# Substitutions in an antibody Fv designed against a bacterial PIN domain-containing protein

The target, a bacterial PIN domain-containing protein, had this sequence: MGQIVALLDACVLYSAPLRDLFVQLAVDGVYQAKWTNQIHDEWIDSILKVRSDINRESLEYVRDLMNRHVADSMVEDYQSLIQNLILPDPKDRHILAAAIQVNARIITFNLVDFPTKILDCSNSLFHQ

The starting Fv had these chains: VH: EVQLVESGGGLVKPGGSLKLSCAASGFDFSKYYMSWVRQTPEKRLEWVAMISSDGSKKYYPDSVKGRFTISRDNAKNTLYLQMSSLRSEDTAMYYCARPTLLSSALYWGQGTLVTVSS VL: DIQMTQSPASQSASLGESVTITCLASQTIDYYLAWYQQKPGKSPQLLIYAASTLEDGVPSRFSGSGSGTKFSFKISSLQAEDFVSYYCQQGEYGRMTFGGGTKLEIK

Modelled complex:
């Protein structure tokens, strides 16, 4: 009887309301959240591209809080899986590799880049 | 249950130094960034310093940079503010503050008064 | 960095009335805005975080709304203990600034 393990894609973490919701649910023990340093860099970089009023230190503060308060959230040692993955956008391979590494469902808005037939083979699930 | 108790305030002459302490309890101190916020006699609230959870990063506004040093001892659950080269405009109630998890809204301590005058 | 303009600086009202206090941010802060109550001689107490979420134990007559740059704080059916000072605070991304405060006085 285990919690659902879910990897959060950068597009979900980009949205402050969604980021706050999923982090609070993880802190409350509803599910086990997973992410990587690359996922953090992606949502942070995306915000900085459109919000010149925000400095990186402010977003790194949020990242540090997420990592500190959500236990066992950081996925490591997935990079060797990347070369075996075929996706429409190769830049998304790290997401699927990390999800496979920890047997997590993927929460993302970008289902086009993760075709269901590939995910069924990897036993990873998507949620929109 | 969050409890923050400041101490070390008092009367000091311009140019003097003072070290404030804040004893924290009721939460895992080592997981949180911590801040000092002051309230001037005019009732304005001003952020004064912030320190990362492990103490490796420290942040100050220009008004106190180079004069104040924030530090922490996670083994003692204690936050510090070393103030130097004090000026009359540093007169304020100094509060230790802990952010909430998601919004950086603050839980505040009781405050300790610092008065800088001749 | 982000300036918070809080208005009005003071407000008179009678018991049972409603009042609204506003804060304007110089840049968008999404919904990372908090409201505090401060009684004379006491430290600020958190009432509302994330623009509209009531802190545990806060009466439902207090409410907050807004996002982006414009935020409102409302007290419905004013009680005697509500005639104190209120502050908004932005805390998006960990660096914080405060509104100038609103002193609420009984008419």
């Amino acid at each position: 009887m285990g919690q659902i393990v879910a990897l959060l894609d950068a597009c979900v973490l980009y949205s402050a309301p969604l980021r706050d919701l999923f982090v609070q649910l993880a802190v409350d023990g509803v599910y086990q959240a997973k992410w990587t340093n690359q996922i953090h860099d992606e949502w942070i970089d995306s915000i900085l591209k459109v919000r010149s009023d925000i400095n990186r230190e402010s977003l790194e503060y949020v990242r540090d809080l997420m990592n500190r308060h959500v236990a066992d959230s950081m996925v490591e040692d997935y990079q060797s899986l990347i070369q075996n993955l075929i996706l429409p956008d190769p830049k998304d391979r790290h997401i699927l590799a990390a999800a496979i590494q920890v047997n997590a469902r993927i929460i993302t808005f970008n289902l086009v880049d993760f075709p269901t037939k590939i995910l069924d083979c990897s036993n990873s699930l998507f949620h929109q | 249950e969050v409890q923050l108790v400041e101490s070390g305030g008092g009367l000091v002459k311009p140019g003097g130094s003072l070290k404030l302490s804040c004893a924290a309890s009721g939460f895992d101190f080592s997981k949180y960034y911590m801040s000092w916020v002051r309230q001037t006699p005019e009732k304005r609230l001003e952020w004064v310093a912030m320190i990362s959870s492990d103490g490796s990063k420290k942040y100050y506004p220009d008004s106190v940079k180079g004069r104040f040093t924030i530090s922490r001892d996670n083994a003692k659950n204690t936050l510090y503010l070393q103030m130097s080269s004090l000026r009359s405009e540093d007169t304020a109630m100094y509060y230790c503050a802990r952010p909430t998890l998601l919004s950086s809204a603050l839980y505040w301590g009781q405050g300790t008064l610092v008065t800088v005058s001749s | 960095d982000i300036q918070m303009t809080q208005s009005p600086a003071s407000q008179s009202a009678s018991l049972g009335e409603s009042v609204t206090i506003t804060c304007l941010a110089s840049q968008t802060i999404d919904y990372y805005l908090a409201w505090y109550q401060q009684k004379p001689g006491k430290s600020p107490q958190l009432l509302i975080y994330a623009a509209s979420t009531l802190e545990d134990g806060v009466p439902s007559r207090f409410s907050g709304s807004g996002s982006g740059t414009k935020f409102s704080f409302k007290i419905s059916s004013l009680q005697a203990e509500d005639f104190v000072s209120y502050y908004c605070q932005q805390g998006e991304y960990g660096r914080m600034t405060f509104g100038g405060g609103t002193k609420l006085e009984i008419k």

The site was largely helical, spanning target Ala16 to Val27 and Glu57 to His69, with an adjoining loop bearing Arg51, Asp53 and Ile54. Each chain is numbered sequentially, and residues without a VH or VL label belong to the target. All structures and binding effects described here were computed, not measured.

## 1. VH Y33F and VH S103R

When VH Y33F and VH S103R were introduced into the starting design, predicted binding declined. VH Tyr33, in CDR-H1, had rested against Tyr61, Asp64 and Leu65 and hydrogen-bonded to Asp64, a bond phenylalanine cannot make. VH Ser103, in CDR-H3, had no stable contact. The mutant could not be placed reliably, and either substitution might have been responsible.

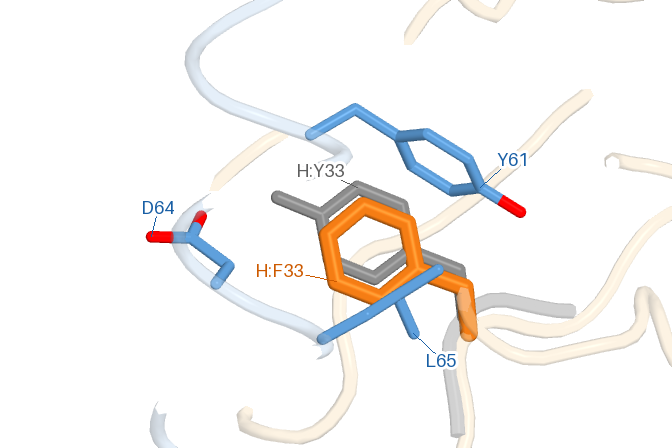
VH Y33F is overlaid on the earlier pose near Tyr61, Asp64 and Leu65, with the old side chain gray, the new one orange and target residues blue. Throughout, dashed lines are the polar contacts of just the one model drawn; the discussion ignores those that don't recur across predictions.

## 2. VH K57R and VL Y93H

With VH K57R and VL Y93H, the Fv was predicted to grip the target less well. VH Lys57, in CDR-H2, had formed a salt bridge with Asp64 while lying near the like-charged Arg63. VL Tyr93, in CDR-L3, had lain against Ile54, Ser58 and Leu59. Arginine retained the positive charge and histidine offered a smaller, more polar ring, but an uncertain pose left their effects unresolved.

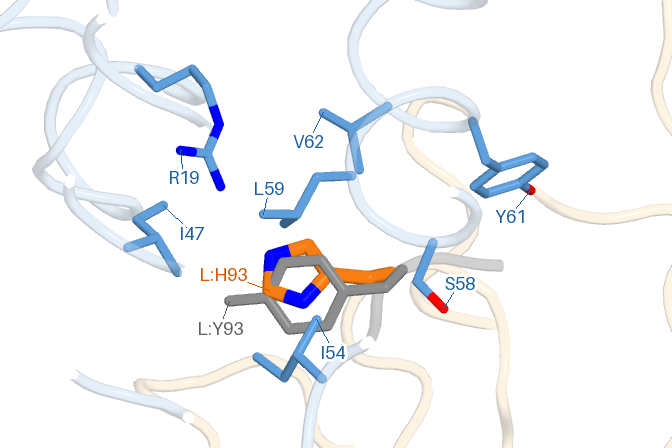
VL Y93H is shown with Ile54, Ser58, Leu59 and neighboring target residues.

## 3. VH L101Y

Per the model, VH L101Y probably impaired recognition of the target. VH Leu101, in CDR-H3, had nestled against Val27 and His69. No dependable pose emerged with tyrosine, whose long, rigid ring may not have fitted there.

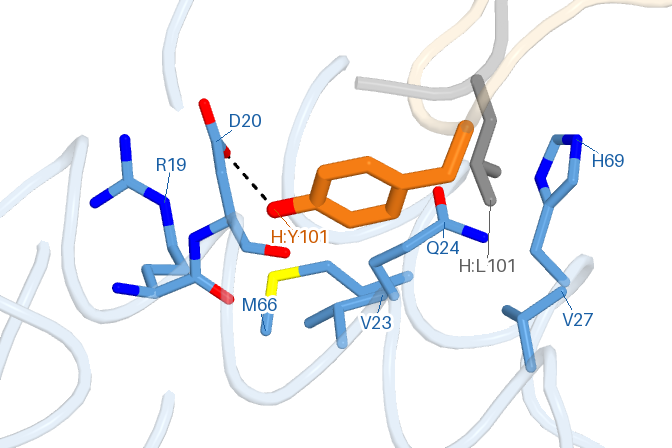
VH L101Y is shown with Val23, Gln24, Val27 and His69.

## 4. VH S103R

The VH S103R mutant was expected to bind less avidly than the working design. The serine had no lasting contact to lose, yet arginine made the pose uncertain, perhaps through added bulk or a distorted CDR-H3. This substitution could therefore have accounted for the decline in mutant 1.

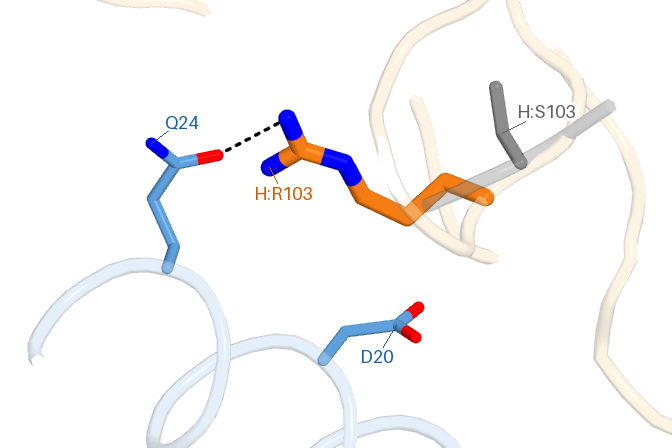
VH S103R is shown with Asp20 and Gln24.

## 5. VL Y31W

For VL Y31W, the model expected binding to fall. VL Tyr31, in CDR-L1, had covered Ala16, Pro17 and Asp20, hydrogen-bonding to Asp20 and the Ala16 backbone. Tryptophan is larger and lacks the hydroxyl, which may explain why no convincing complex was found. The starting Fv remained the working design.

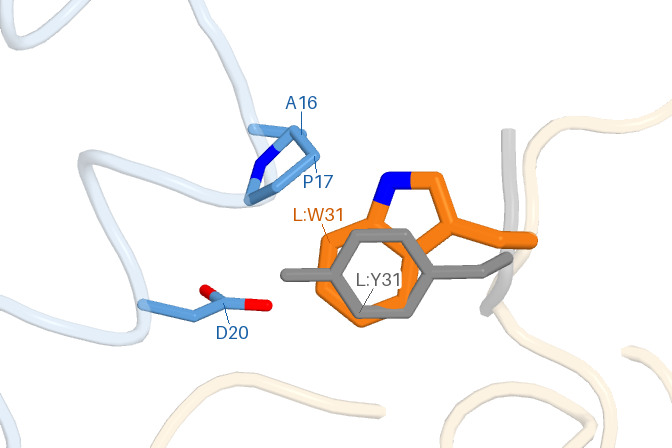
VL Y31W is shown with Ala16, Pro17 and Asp20.

## 6. VH K57L and VL Y93S

When VH K57L and VL Y93S were introduced, predicted binding improved greatly, and the pose shifted. VH Leu57 gave up the lysine's salt bridge to Asp64, escaped the repulsion from Arg63 and settled against Arg68, whose aliphatic stem can accommodate a nonpolar neighbor. VL Ser93 only grazed Glu57, Ser58 and Tyr61, whereas the tyrosine had pressed against Ile54, Ser58 and Leu59.

Elsewhere, VH Lys31 gained contact with Val27, including a hydrogen bond to its backbone, and VH Tyr32 left His69 to hydrogen-bond with Gln24. VH Tyr33 lost its contact with Tyr61 and its bond to Asp64; it now lay against Leu65 and His69 and hydrogen-bonded to Arg68. Removing a charge and a bulky ring may have let the Fv reseat itself, although neither substitution could be credited separately. Both were carried forward in the working design.

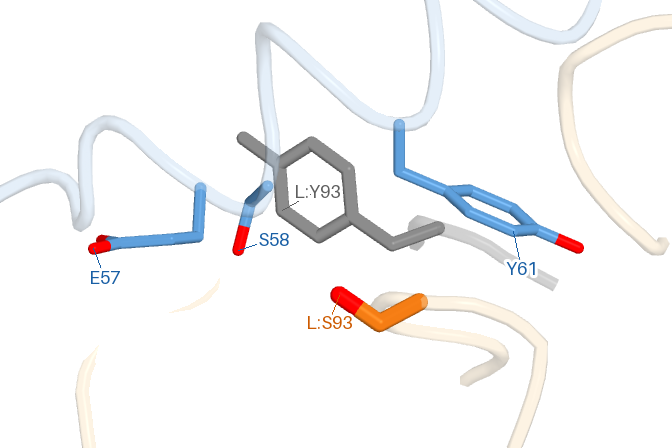
VL Y93S is shown with Glu57, Ser58 and Tyr61, the old binder overlaid on the new pose.

## 7. VH S103R

With VH S103R, the new working design was predicted to grip the target far less well. VH Ser103 still had no stable partner, and arginine again left the pose unresolved. Lost contacts could not explain this, and any attraction to nearby Asp20 apparently did not compensate.

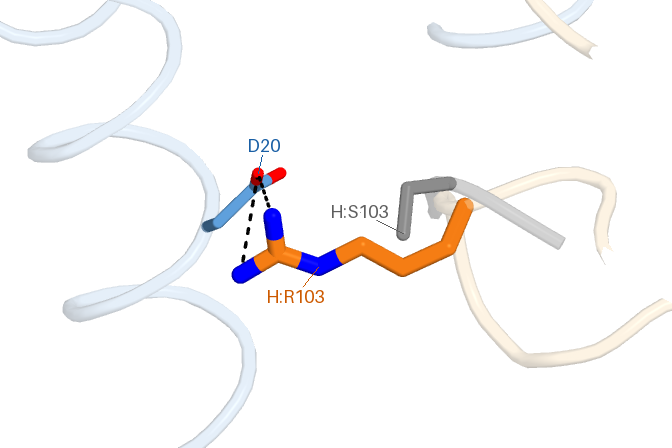
VH S103R is shown with Asp20.

## 8. VL T28Y and VL Y31V

Per the model, VL T28Y with VL Y31V probably impaired recognition severely. In CDR-L1, VL Thr28 had touched and hydrogen-bonded to Asp53, while VL Tyr31 had covered Ala16, Pro17 and Asp20 and bonded to Asp20. Valine cannot supply that bond, and tyrosine might have crowded the target loop. Without a reliable pose, the two effects could not be distinguished.

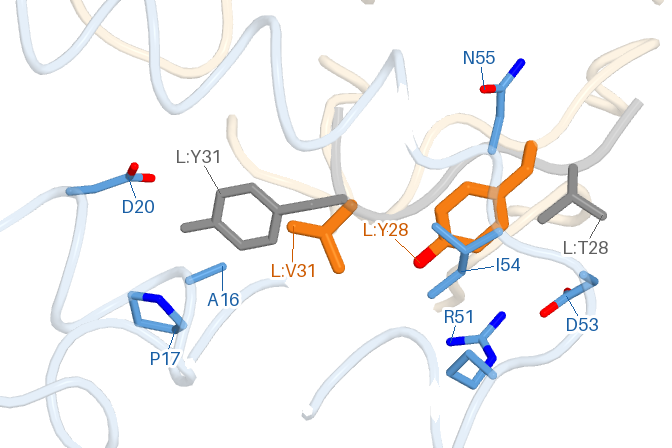
VL T28Y and VL Y31V are shown with Ala16, Pro17, Asp20, Arg51, Asp53 and Ile54.

## 9. VH Y33M and VL Y31N

The mutant carrying VH Y33M and VL Y31N was expected to bind far less avidly than the working design. Both replaced tyrosines had combined surface contact with hydrogen bonding, VH Tyr33 to Arg68 and VL Tyr31 to Asp20. Methionine lacks the hydroxyl, and asparagine lacks the ring and its reach. Either change might have caused the uncertain placement.

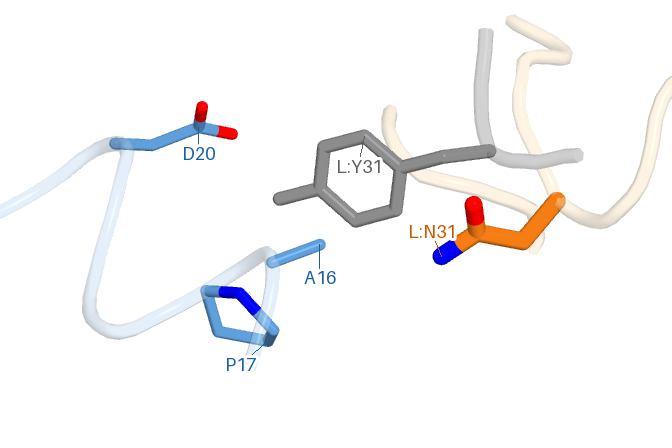
VL Y31N is overlaid on the earlier pose near Ala16, Pro17 and Asp20.

## 10. VH L101Y

For VH L101Y, the model expected binding to fall sharply. In the shifted pose, VH Leu101 sat among Val23, Gln24, Val27 and His69, with its backbone hydrogen-bonded to His69. Tyrosine again yielded no trustworthy complex, consistent with a space better suited to a compact aliphatic side chain.

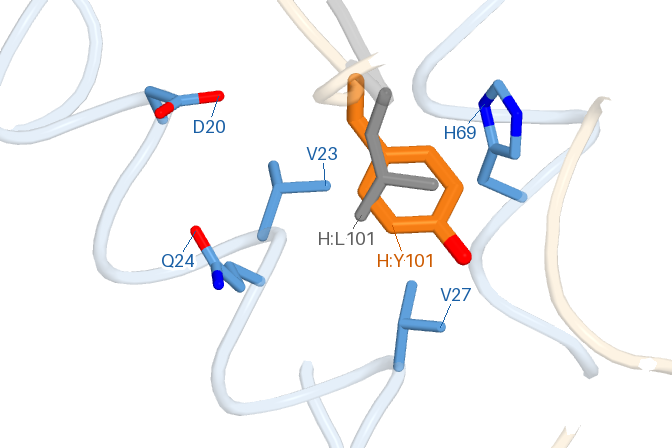
VH L101Y is shown with Asp20, Val23, Gln24, Val27 and His69.

## 11. VL G94P

When VL G94P was introduced, predicted binding declined steeply. VL Gly94, in CDR-L3, had only brushed Tyr61, and proline made fuller contact with it. The contacts thus did not explain the decline; proline may have restricted a backbone that needed glycine's flexibility.

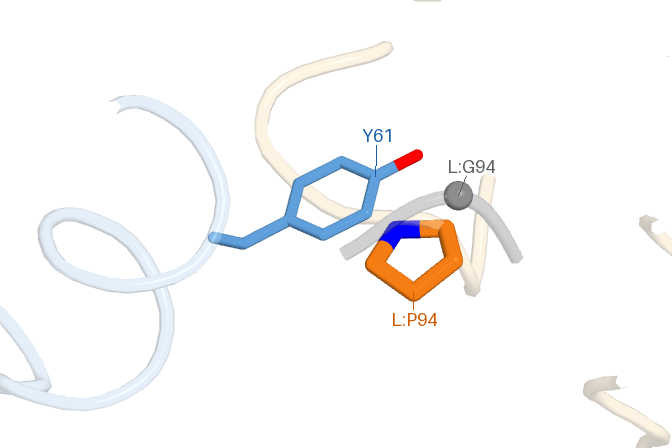
VL G94P is shown with Tyr61.

## 12. VL E92F and VL S93Y

With VL E92F and VL S93Y, the Fv was predicted to grip the target much more weakly. VL Glu92 had touched and hydrogen-bonded to Ser58, and VL Ser93 had skimmed Glu57, Ser58 and Tyr61. The mutant had no well-defined pose, possibly because adjacent aromatic rings crowded CDR-L3 against the helix.

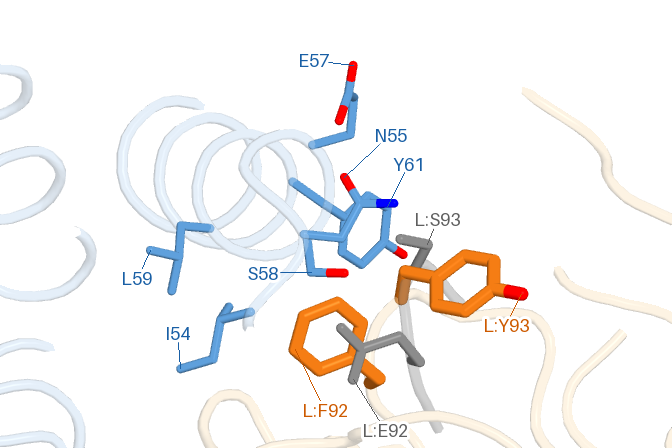
VL E92F and VL S93Y are overlaid on the earlier pose near Ile54, Glu57, Ser58, Leu59 and Tyr61.

## 13. VL E92F

Per the model, VL E92F alone probably impaired recognition. Phenylalanine lay against Ile54 and Ser58 but lost the glutamate's hydrogen bond to Ser58. VL Thr28 gained a hydrogen bond to Arg51 and VL Tyr31 to the Ala16 backbone, while VL Tyr32 lost contact with Val62. The gains apparently did not cover the losses. The decline was milder than in mutant 12, suggesting that restoring VL Tyr93 had added to that penalty.

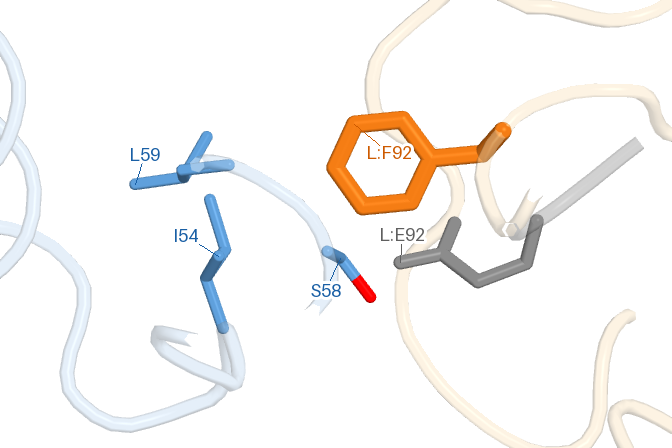
VL E92F is shown with Ile54, Ser58 and Leu59.

## 14. VH Y33G

The VH Y33G mutant was expected to bind far less avidly than the working design. Glycine removed both the ring that met Leu65 and His69 and the hydroxyl that reached Arg68, and no credible pose remained. Tested alone, this substitution indicated that the tyrosine mattered, without showing which feature mattered more.

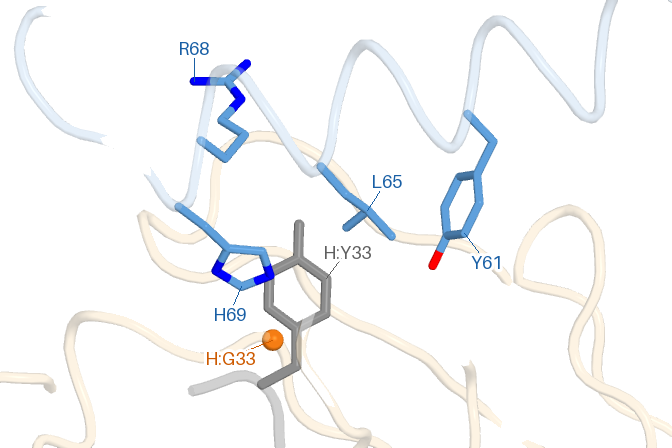
VH Y33G is shown with Tyr61, Leu65, Arg68 and His69.

## 15. VH Y33W and VH L101Y

For VH Y33W with VH L101Y, the model expected binding to fall markedly. Both original residues had contacted His69, and enlarging them may have crowded it. The pose was indeterminate. Because VH L101Y alone had caused a large predicted loss, the tryptophan's effect remained unknown.

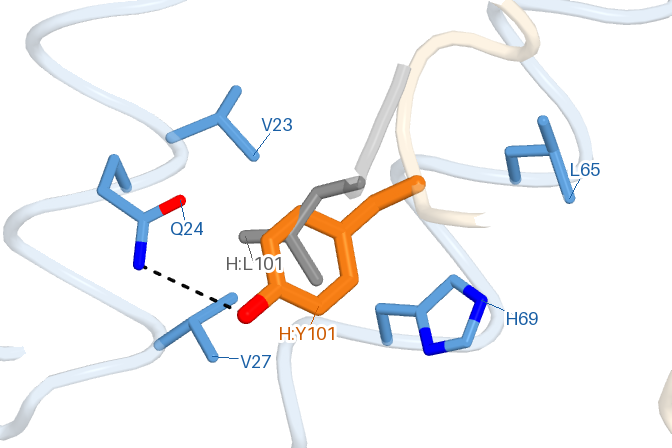
VH L101Y is shown with Val23, Gln24, Val27, Leu65 and His69.

## 16. VH S53N

When VH S53N was introduced, predicted binding improved. VH Ser53, in CDR-H2, had made only glancing contact with His69, whereas asparagine hydrogen-bonded to the Arg68 backbone. The longer amide side chain probably supplied reach that serine lacked, outweighing the loss of the bond between the VH Leu101 backbone and His69. The substitution joined the working design.

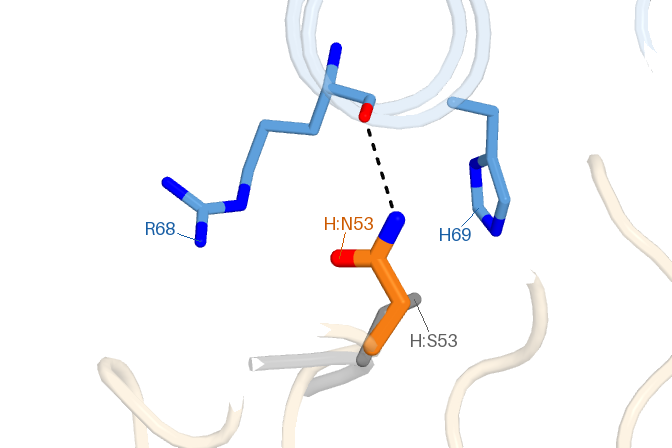
VH S53N is shown with Arg68 and His69.

## 17. VH L101Y and VL T53N

With VH L101Y and VL T53N, the Fv was predicted to grip the target far less well and could not be positioned with confidence. VH Leu101 had still occupied the patch formed by Val23, Gln24, Val27 and His69, while VL Thr53, in CDR-L2, had no consistent contact. The earlier results made the tyrosine the likelier cause, although VL T53N was not tested alone.

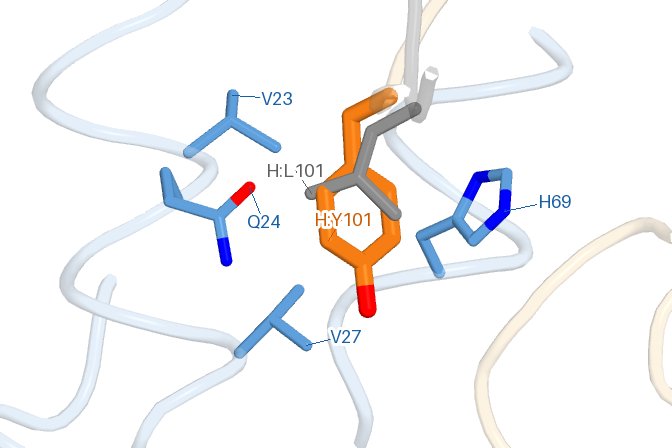
VH L101Y is shown with Val23, Gln24, Val27 and His69.

## Final design

Mutant 16, carrying VH S53N, VH K57L and VL Y93S, was the best overall. Its interface was modelled with confidence, and its predicted binding far exceeded that of the starting Fv.

Its chains were: VH: EVQLVESGGGLVKPGGSLKLSCAASGFDFSKYYMSWVRQTPEKRLEWVAMISNDGSLKYYPDSVKGRFTISRDNAKNTLYLQMSSLRSEDTAMYYCARPTLLSSALYWGQGTLVTVSS VL: DIQMTQSPASQSASLGESVTITCLASQTIDYYLAWYQQKPGKSPQLLIYAASTLEDGVPSRFSGSGSGTKFSFKISSLQAEDFVSYYCQQGESGRMTFGGGTKLEIK

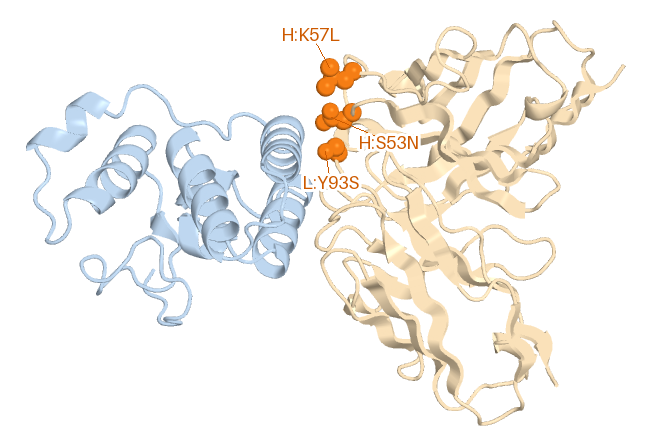
The final complex is shown with the target pale blue, the binder pale orange and the side chains that differ from the start as orange spheres.

## What the predictions favored

The predictions favored a largely polar VH surface around Arg68. VH Tyr33, Ser52 and Ser56 hydrogen-bonded to it, VH Asn53 reached its backbone, VH Asp54 supplied a salt bridge, and VH Leu57 added nonpolar contact. Nearby, the model favored leucine over tyrosine at VH 101, against Val23, Gln24, Val27 and His69. VH Leu102, which was never varied, covered Arg19, Val23, Leu65 and Met66, while VH Lys31 and Tyr32 bonded to the Val27 backbone and Gln24, respectively.

In VL, the favored arrangement kept Tyr31 against target Ala16 and Asp20, a polar glutamate at position 92 for target Ser58, a small side chain at 93 and glycine at 94. VL Thr28 and Asp30 held the target loop at Asp53 and Arg51, and VL Tyr32 met Val62.

The predictions argued against arginine at VH 103, tyrosine at VH 101, added aromatic bulk at VL 92 and 93, and proline at VL 94. They also favored retaining VH Tyr33 and VL Tyr31, since no mutant replacing either matched its parent, although most of those substitutions were tested in pairs.